Q: The target is cytochrome b562 from an unclassified Marinomonas: MKRFFATCVCLISTTAFAQGSCEETNLYQYMEDLKTELKSFSFEVKKGDLAQAGTRIDLMKSLLSQSRDEEPFLFREKGLEGEELTLRQSQYQKGIDRLIGQFEKIESAIEKNDAAQVKALLSDVGKSRKKGHRAFNGDC
The starting nanobody, numbered sequentially, is: QVQLQESGGGLVQAGGSLRLSCAASGSTLSKEVWGWYRQAPGKQREFVAISSKRGAGYAGSVKGRFTISRDNAKNTVYLQMNSLEPEDTAVYYCNVMEKYRMYWGQGTQVTVSA

Predicted starting complex, target first:
């Protein structure tokens, strides 16, 4: 009795139809949570609490992985479908994967106790988030 | 394909305890990031606890009351829930991240009566 594909598809489809505004989407909530976690992470790094900062990285990567499975509201707003939707969703997921990779680099810098590298990499994350918001989230 | 199955939910009085289990099959996930989330009726799913190679993290609302732990030999993660309150009533889901992909269990109901 293996209907994993049907269940996953139904859940994904239900999420895609859930909201009339972007603020009501799961993706919006994940990105707000990510913003909150980044603020806390920066504070923990400043305090030298590297164990907590490292666990925070894992939570932020988990939020991004959850975001990866969402369809950006902009795609529905533009009425994307068919091959165009598939292409844009793939581009979105690749952007998420690059951001996860940037957090993995930060994790490595924390393990090496390299605060200067952590700061530089955080700046890169900030730029990547801003670019991703412009490309996939519009005015949300 | 990774499959997760939660168990251990049920009905408990306020102040009581439950231990949830989440067993994985289809792959060895002992080193991956595991999490517990919960969803109360009419609310969005919210973070509860996370376990990784670096340790454990908790939502503020459960810190000190809940403990996440792992048994790598059984490919299983646990959530020990103590001092339960009615506000902890929810469907509890486990998840695991493998290679940027998120896998979810089907959930187990926890109901805490006043």
């Amino acid at each position: 009795m293996k209907r994993f594909f049907a269940t996953c598809v139904c859940l994904i489809s239900t999420t895609a139809f859930a909201q009339g505004s972007c603020e009501e989407t799961n993706l919006y909530q994940y990105m707000e949570d990510l913003k909150t976690e980044l603020k806390s992470f920066s504070f923990e790094v400043k305090k030298g609490d590297l164990a907590q900062a490292g666990t925070r990285i894992d939570l932020m990567k988990s939020l991004l992985s959850q975001s990866r499975d969402e369809e950006p509201f902009l795609f529905r707003e533009k009425g994307l479908e068919g091959e165009e939707l598939t292409l844009r969703q793939s581009q979105y997921q690749k952007g998420i994967d690059r951001l996860i990779g940037q957090f993995e680099k930060i994790e490595s810098a924390i393990e090496k106790n390299d605060a200067a590298q952590v700061k530089a990499l955080l700046s890169d994350v900030g730029k990547s988030r801003k670019k991703g918001h412009r490309a996939f989230n519009g005015d949300c | 394909q990774v499959q997760l199955q939660e168990s251990g939910g049920g009905l408990v009085q306020a102040g009581g305890s439950l231990r949830l289990s989440c067993a994985a099959s289809g792959s060895t996930l002992s080193k991956e990031v595991w999490g517990w989330y919960r969803q109360a009726p009419g609310k969005q799913r919210e973070f509860v606890a996370i376990s990784s190679k670096r340790g454990a993290g908790y939502a503020g609302s459960v810190k000190g009351r809940f403990t996440i732990s792992r048994d790598n030999a059984k490919n299983t993660v646990y959530l020990q829930m103590n001092s339960l309150e009615p506000e902890d009533t929810a469907v509890y889901y486990c998840n695991v991240m493998e290679k940027y992909r998120m896998y979810w269990g089907q959930g187990t109901q926890v109901t805490v009566s006043a």

A: Every structure and change in binding described here is computed, not measured.

Q: What does G55K/Y100F do?

A: It is predicted to destabilize the complex greatly, leaving no reliable pose. The binder's Gly55 only grazes target Thr55, while its Tyr100 hydrogen-bonds to target Ser65 and Glu104 and rests against Asp97 and Ile100. Lysine adds bulk and phenylalanine removes a hydroxyl; either could be responsible.

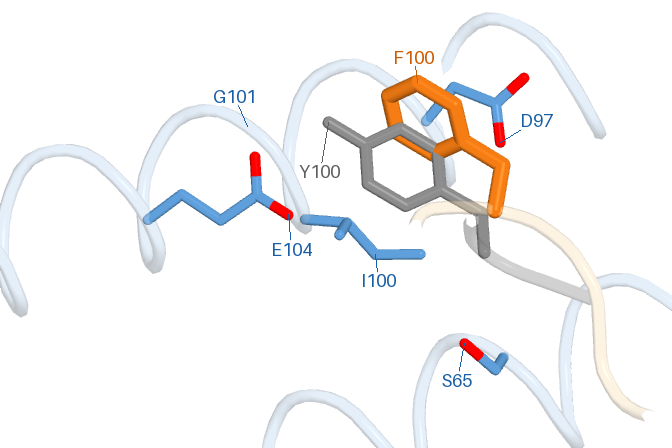
Y100F beside target Ser65, Asp97, Ile100 and Glu104, with the old side chain gray, the new orange and the target blue. Dashes in these pictures mark polar contacts in a single prediction; the text goes by what most predictions agree on, which may be fewer bonds.

Q: And A56P?

A: This mutant scores far below the start. Like alanine, proline only brushes target Thr55, but the backbone hydrogen bond from binder Met102 to target Ser65 disappears. Proline may distort CDR2 and shift the fit.

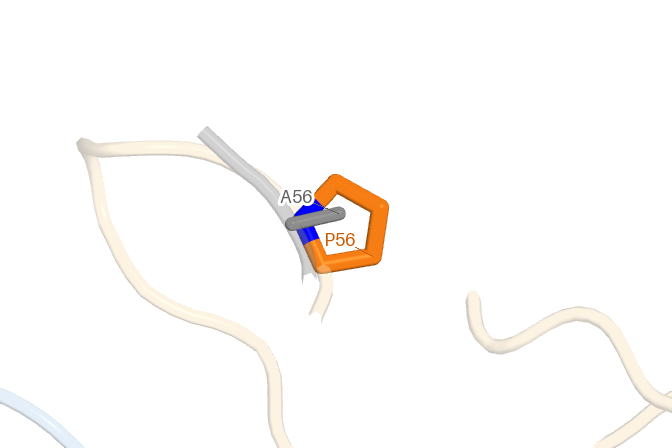
A56P, with no target residue close enough to draw.

Q: What about S52K?

A: A large destabilization is predicted. The binder's Ser52 sits against target Asp58 and hydrogen-bonds to it; with lysine, no dependable pose emerges. Despite the complementary charge, there is probably too little room.

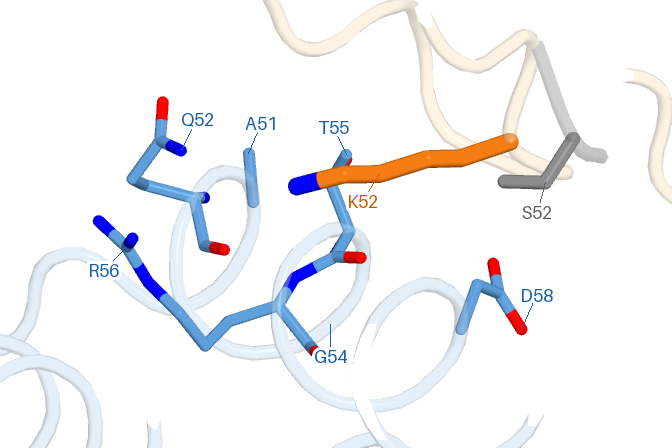
S52K laid onto the earlier pose, near target Thr55 and Asp58.

Q: How does R54F/Y100R fare?

A: It is predicted to stabilize the complex and becomes the working design. In CDR2, Arg54 touches target Gly54 and forms a salt bridge with Glu111; Phe54 gives up that bridge but spreads across Gly54, Thr55, Glu107, Ile110 and Glu111. Binder Lys53 also settles against target Glu107.

In CDR3, Arg100 keeps tyrosine's contacts with target Ser65 and Ile100, bonds to the backbone of Asp97 and forms a salt bridge with Glu104. Both substitutions look chemically suitable, and their contributions cannot be separated.

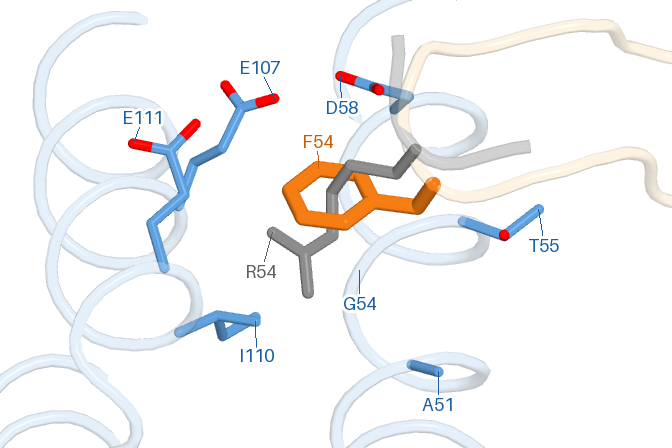
R54F among target Gly54, Thr55, Glu107, Ile110 and Glu111.

Q: What happens with R100H?

A: It scores level with the working design, so Arg100 stays. Histidine retains the contacts with target Ser65 and Ile100 and hydrogen-bonds to Asp97 and Glu104. These bonds apparently substitute for the salt bridge.

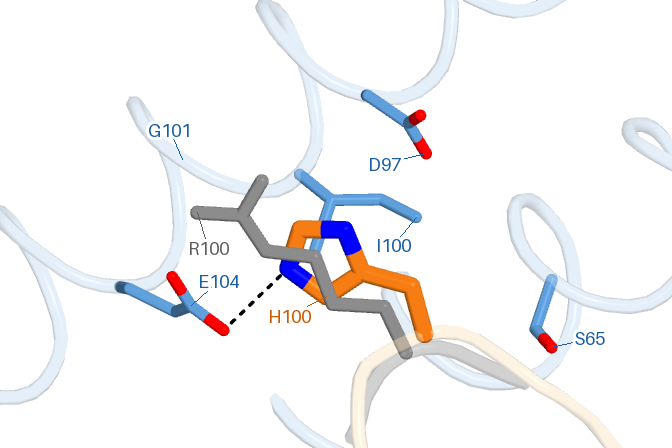
R100H near target Ser65, Asp97, Ile100 and Glu104.

Q: And I50D/G55H?

A: The pair scores far below the working design, with no trustworthy pose. The binder's Ile50 lies against target Asp58 and Leu59, so aspartate would replace hydrophobic contact with a like charge beside Asp58. Histidine could also crowd the loop near target Thr55.

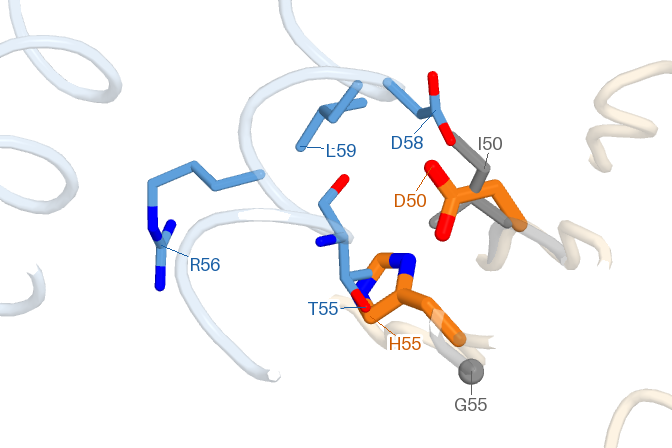
I50D/G55H laid onto the earlier pose, near target Thr55, Asp58 and Leu59.

Q: What does M97E do?

A: It is predicted to destabilize the complex. Methionine in CDR3 leans on target Lys61 and Ser65, whereas glutamate only hydrogen-bonds to Ser65, without pairing with Lys61. Binder Arg100 loses its backbone bond to Ser65, and Met102 its contact with target Ser62. Nonpolar coverage seems more useful here than charge.

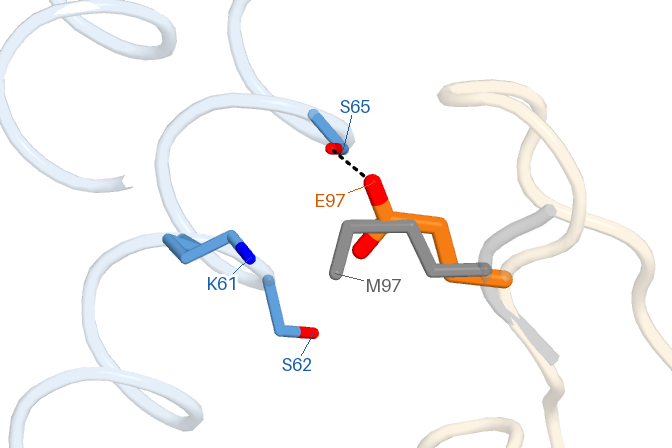
M97E beside target Lys61, Ser62 and Ser65.

Q: What about F54I?

A: The mutant falls far below the working design. Of the target patch under phenylalanine, isoleucine reaches only Gly54, and binder Lys53 no longer rests on target Glu107. The branched side chain probably lacks the ring's breadth.

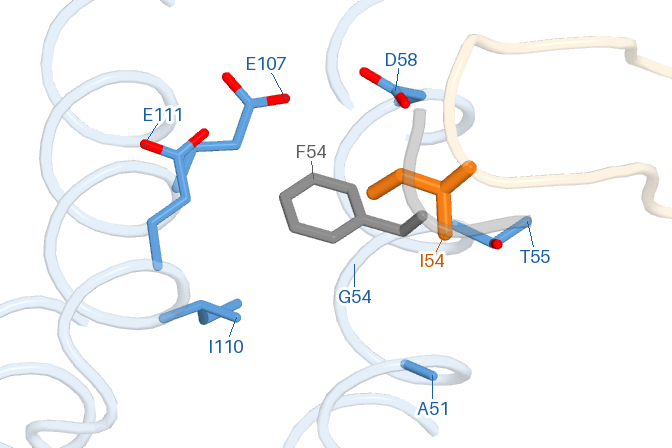
F54I near target Gly54, Thr55, Glu107, Ile110 and Glu111.

Q: How does V33L/S52I fare?

A: The complex is predicted to be much less stable, and no convincing pose is found. The binder's Val33, in CDR1, and Ser52 both touch target Asp58. Enlarging them may crowd it, and isoleucine cannot supply serine's hydrogen bond.

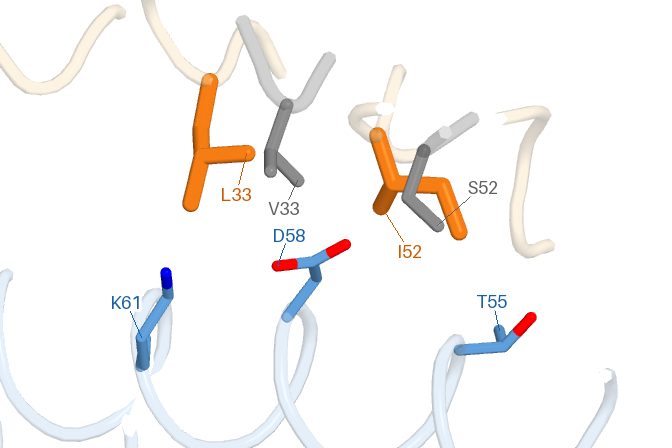
V33L/S52I near target Thr55, Asp58 and Lys61.

Q: And F54L?

A: It scores far below the working design. Leucine, like isoleucine, touches only target Gly54, and binder Lys53 loses both its packing and a salt bridge with target Glu107. Hydrophobicity alone appears insufficient to replace the ring.

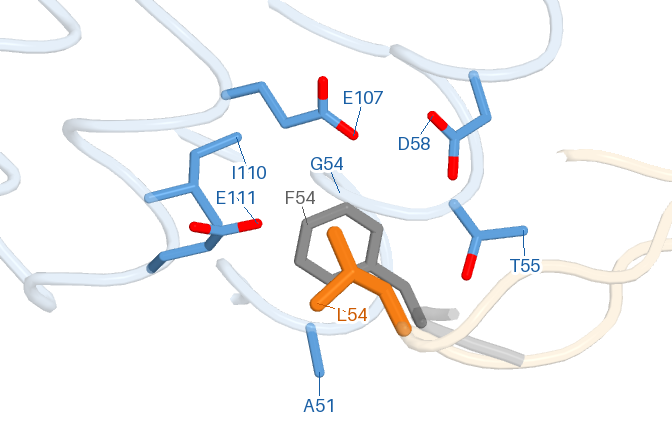
F54L near target Gly54, Thr55, Glu107, Ile110 and Glu111.

Q: What happens with G57A?

A: Predicted stability is essentially unchanged, and the substitution is not kept. Glycine and alanine at this CDR2 position both just skim target Thr55, so the methyl group seems to add little.

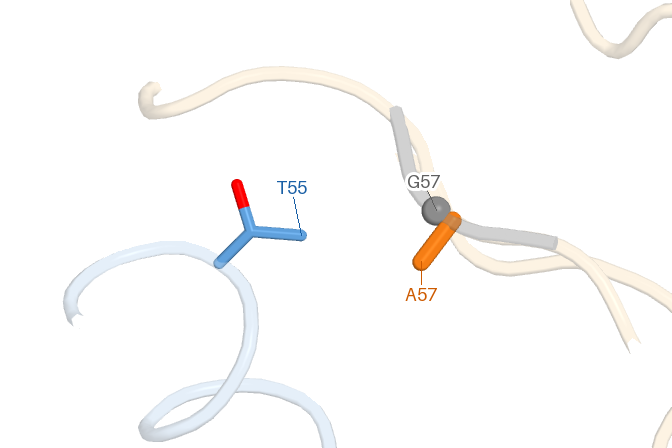
G57A beside target Thr55.

Q: What about N95L?

A: It is predicted to destabilize the complex considerably. The binder's Asn95, at the base of CDR3, lightly touches target Ser62 and Gln66, while leucine makes no lasting contact. So small a change in contacts does not explain the loss.

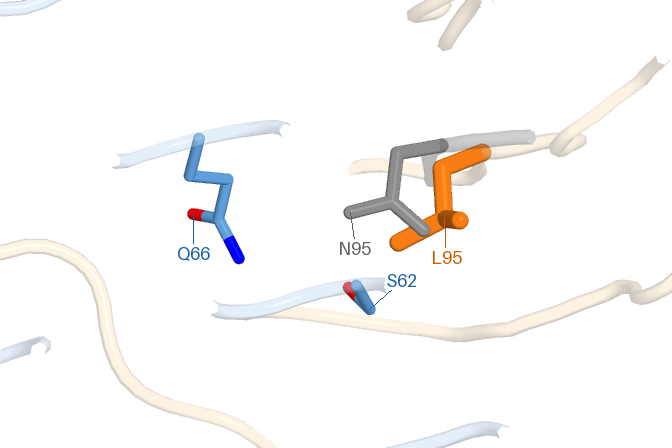
N95L near target Ser62 and Gln66.

Q: What does K53V/R100S do?

A: It lands far below the working design. Valine loses Lys53's salt bridges to target Glu107 and Glu111. Serine keeps the backbone bond to target Ser65 but reaches none of Asp97, Ile100 and Glu104, and binder Met102 slips off target Gln66. Both substitutions remove positive charge facing acidic residues, so either may matter.

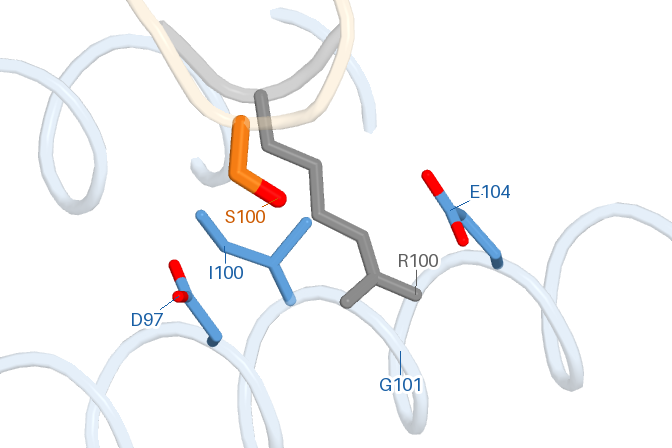
R100S near target Asp97, Ile100 and Glu104.

Q: And G57L?

A: This mutant scores above the working design and replaces it. Where glycine hardly meets target Thr55, leucine nestles against Gln52, Thr55, Arg56 and Leu59. The backbone of binder Gly55 also gains a hydrogen bond to Thr55. Leucine seems to fill space that alanine cannot reach, outweighing binder Lys53's lost contacts with target Glu107.

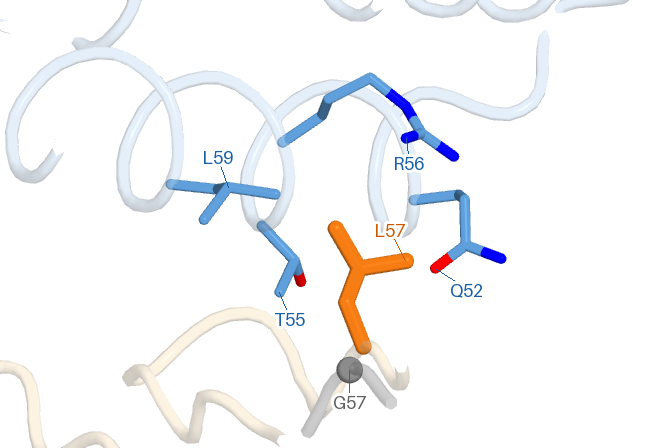
G57L among target Gln52, Thr55, Arg56 and Leu59.

Q: How does M97F fare?

A: It scores about the same as the working design, which keeps Met97. Methionine now lies against target Lys61 and Ser62, and phenylalanine adds Ser65, but binder Tyr37 loses a hydrogen bond to Ser62. The gain and loss may cancel.

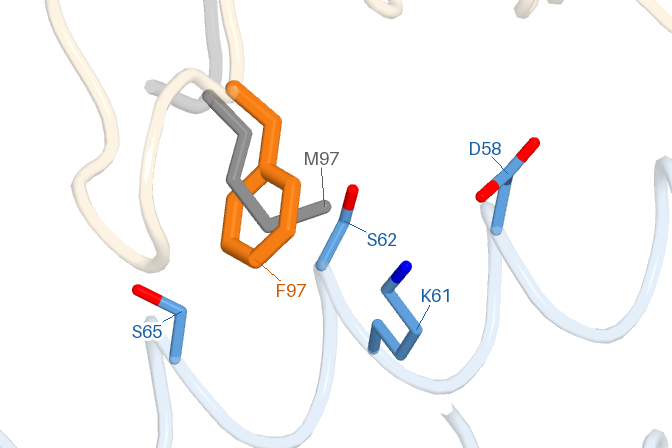
M97F beside target Lys61, Ser62 and Ser65.

Q: What about G55V/L57V?

A: The pair is predicted to destabilize the complex sharply. Val55 touches target Thr55 without glycine's backbone bond, and Val57 gives up leucine's packing, merely grazing target Leu59. In the binder's framework, Tyr37 loses target Ser62, and Gln44 loses Asn26 and Gln29. Binder Lys53 regains its bridge to target Glu107 and Met97 touches target Ser65, but these apparently cannot compensate.

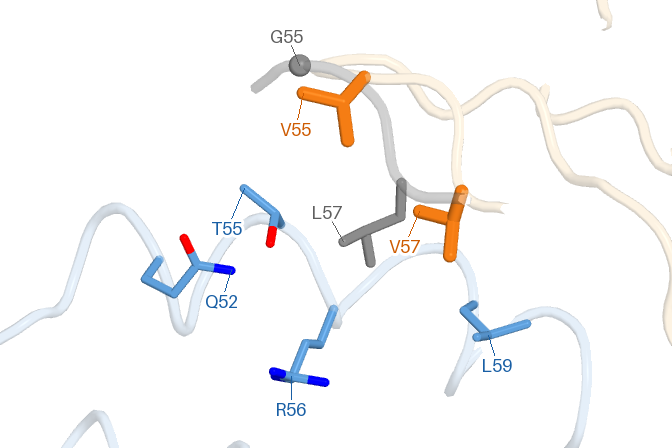
G55V/L57V near target Gln52, Thr55, Arg56 and Leu59.

Q: Which design is best overall?

A: The one carrying R54F/G57L/Y100R, which scores far above the start and has a confidently predicted interface: QVQLQESGGGLVQAGGSLRLSCAASGSTLSKEVWGWYRQAPGKQREFVAISSKFGALYAGSVKGRFTISRDNAKNTVYLQMNSLEPEDTAVYYCNVMEKRRMYWGQGTQVTVSA

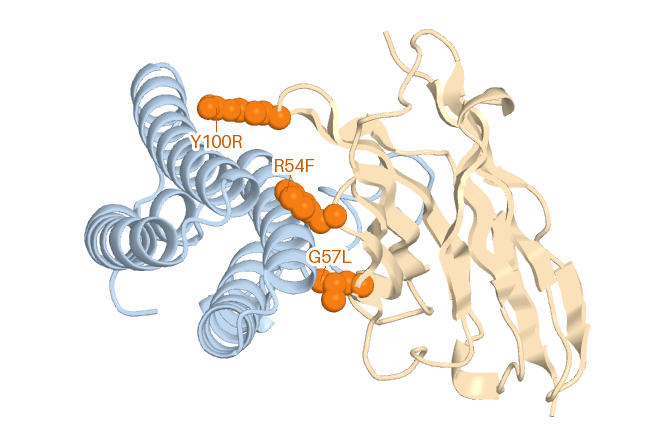
The final complex, with the target pale blue, the binder pale orange and the substituted side chains as orange spheres.

Q: What does this target want from a binder?

A: The predictions favor broad coverage of its helices by CDR2: an aromatic ring at binder position 54, spanning target Gly54 to Glu111, and leucine at 57, reaching target Leu59. Around target Asp58, they favor keeping the binder's small Val33 and Ser52 and hydrophobic Ile50.

The target's acidic residues appear to suit binder Lys53 opposite Glu111, and arginine or histidine at 100 opposite Asp97 and Glu104. Binder position 97 does best with a large nonpolar side chain, methionine or phenylalanine. Binder Tyr37, Gln44, Phe47, Met102 and Trp104 complete the modelled interface, though their roles are untested.

The predictions disfavor lysine at binder position 52, isoleucine or leucine at 54, proline at 56, leucine at 95 and glutamate at 97. Every mutant replacing Gly55 also scores poorly, but each carries a second substitution, so keeping that glycine is a precaution.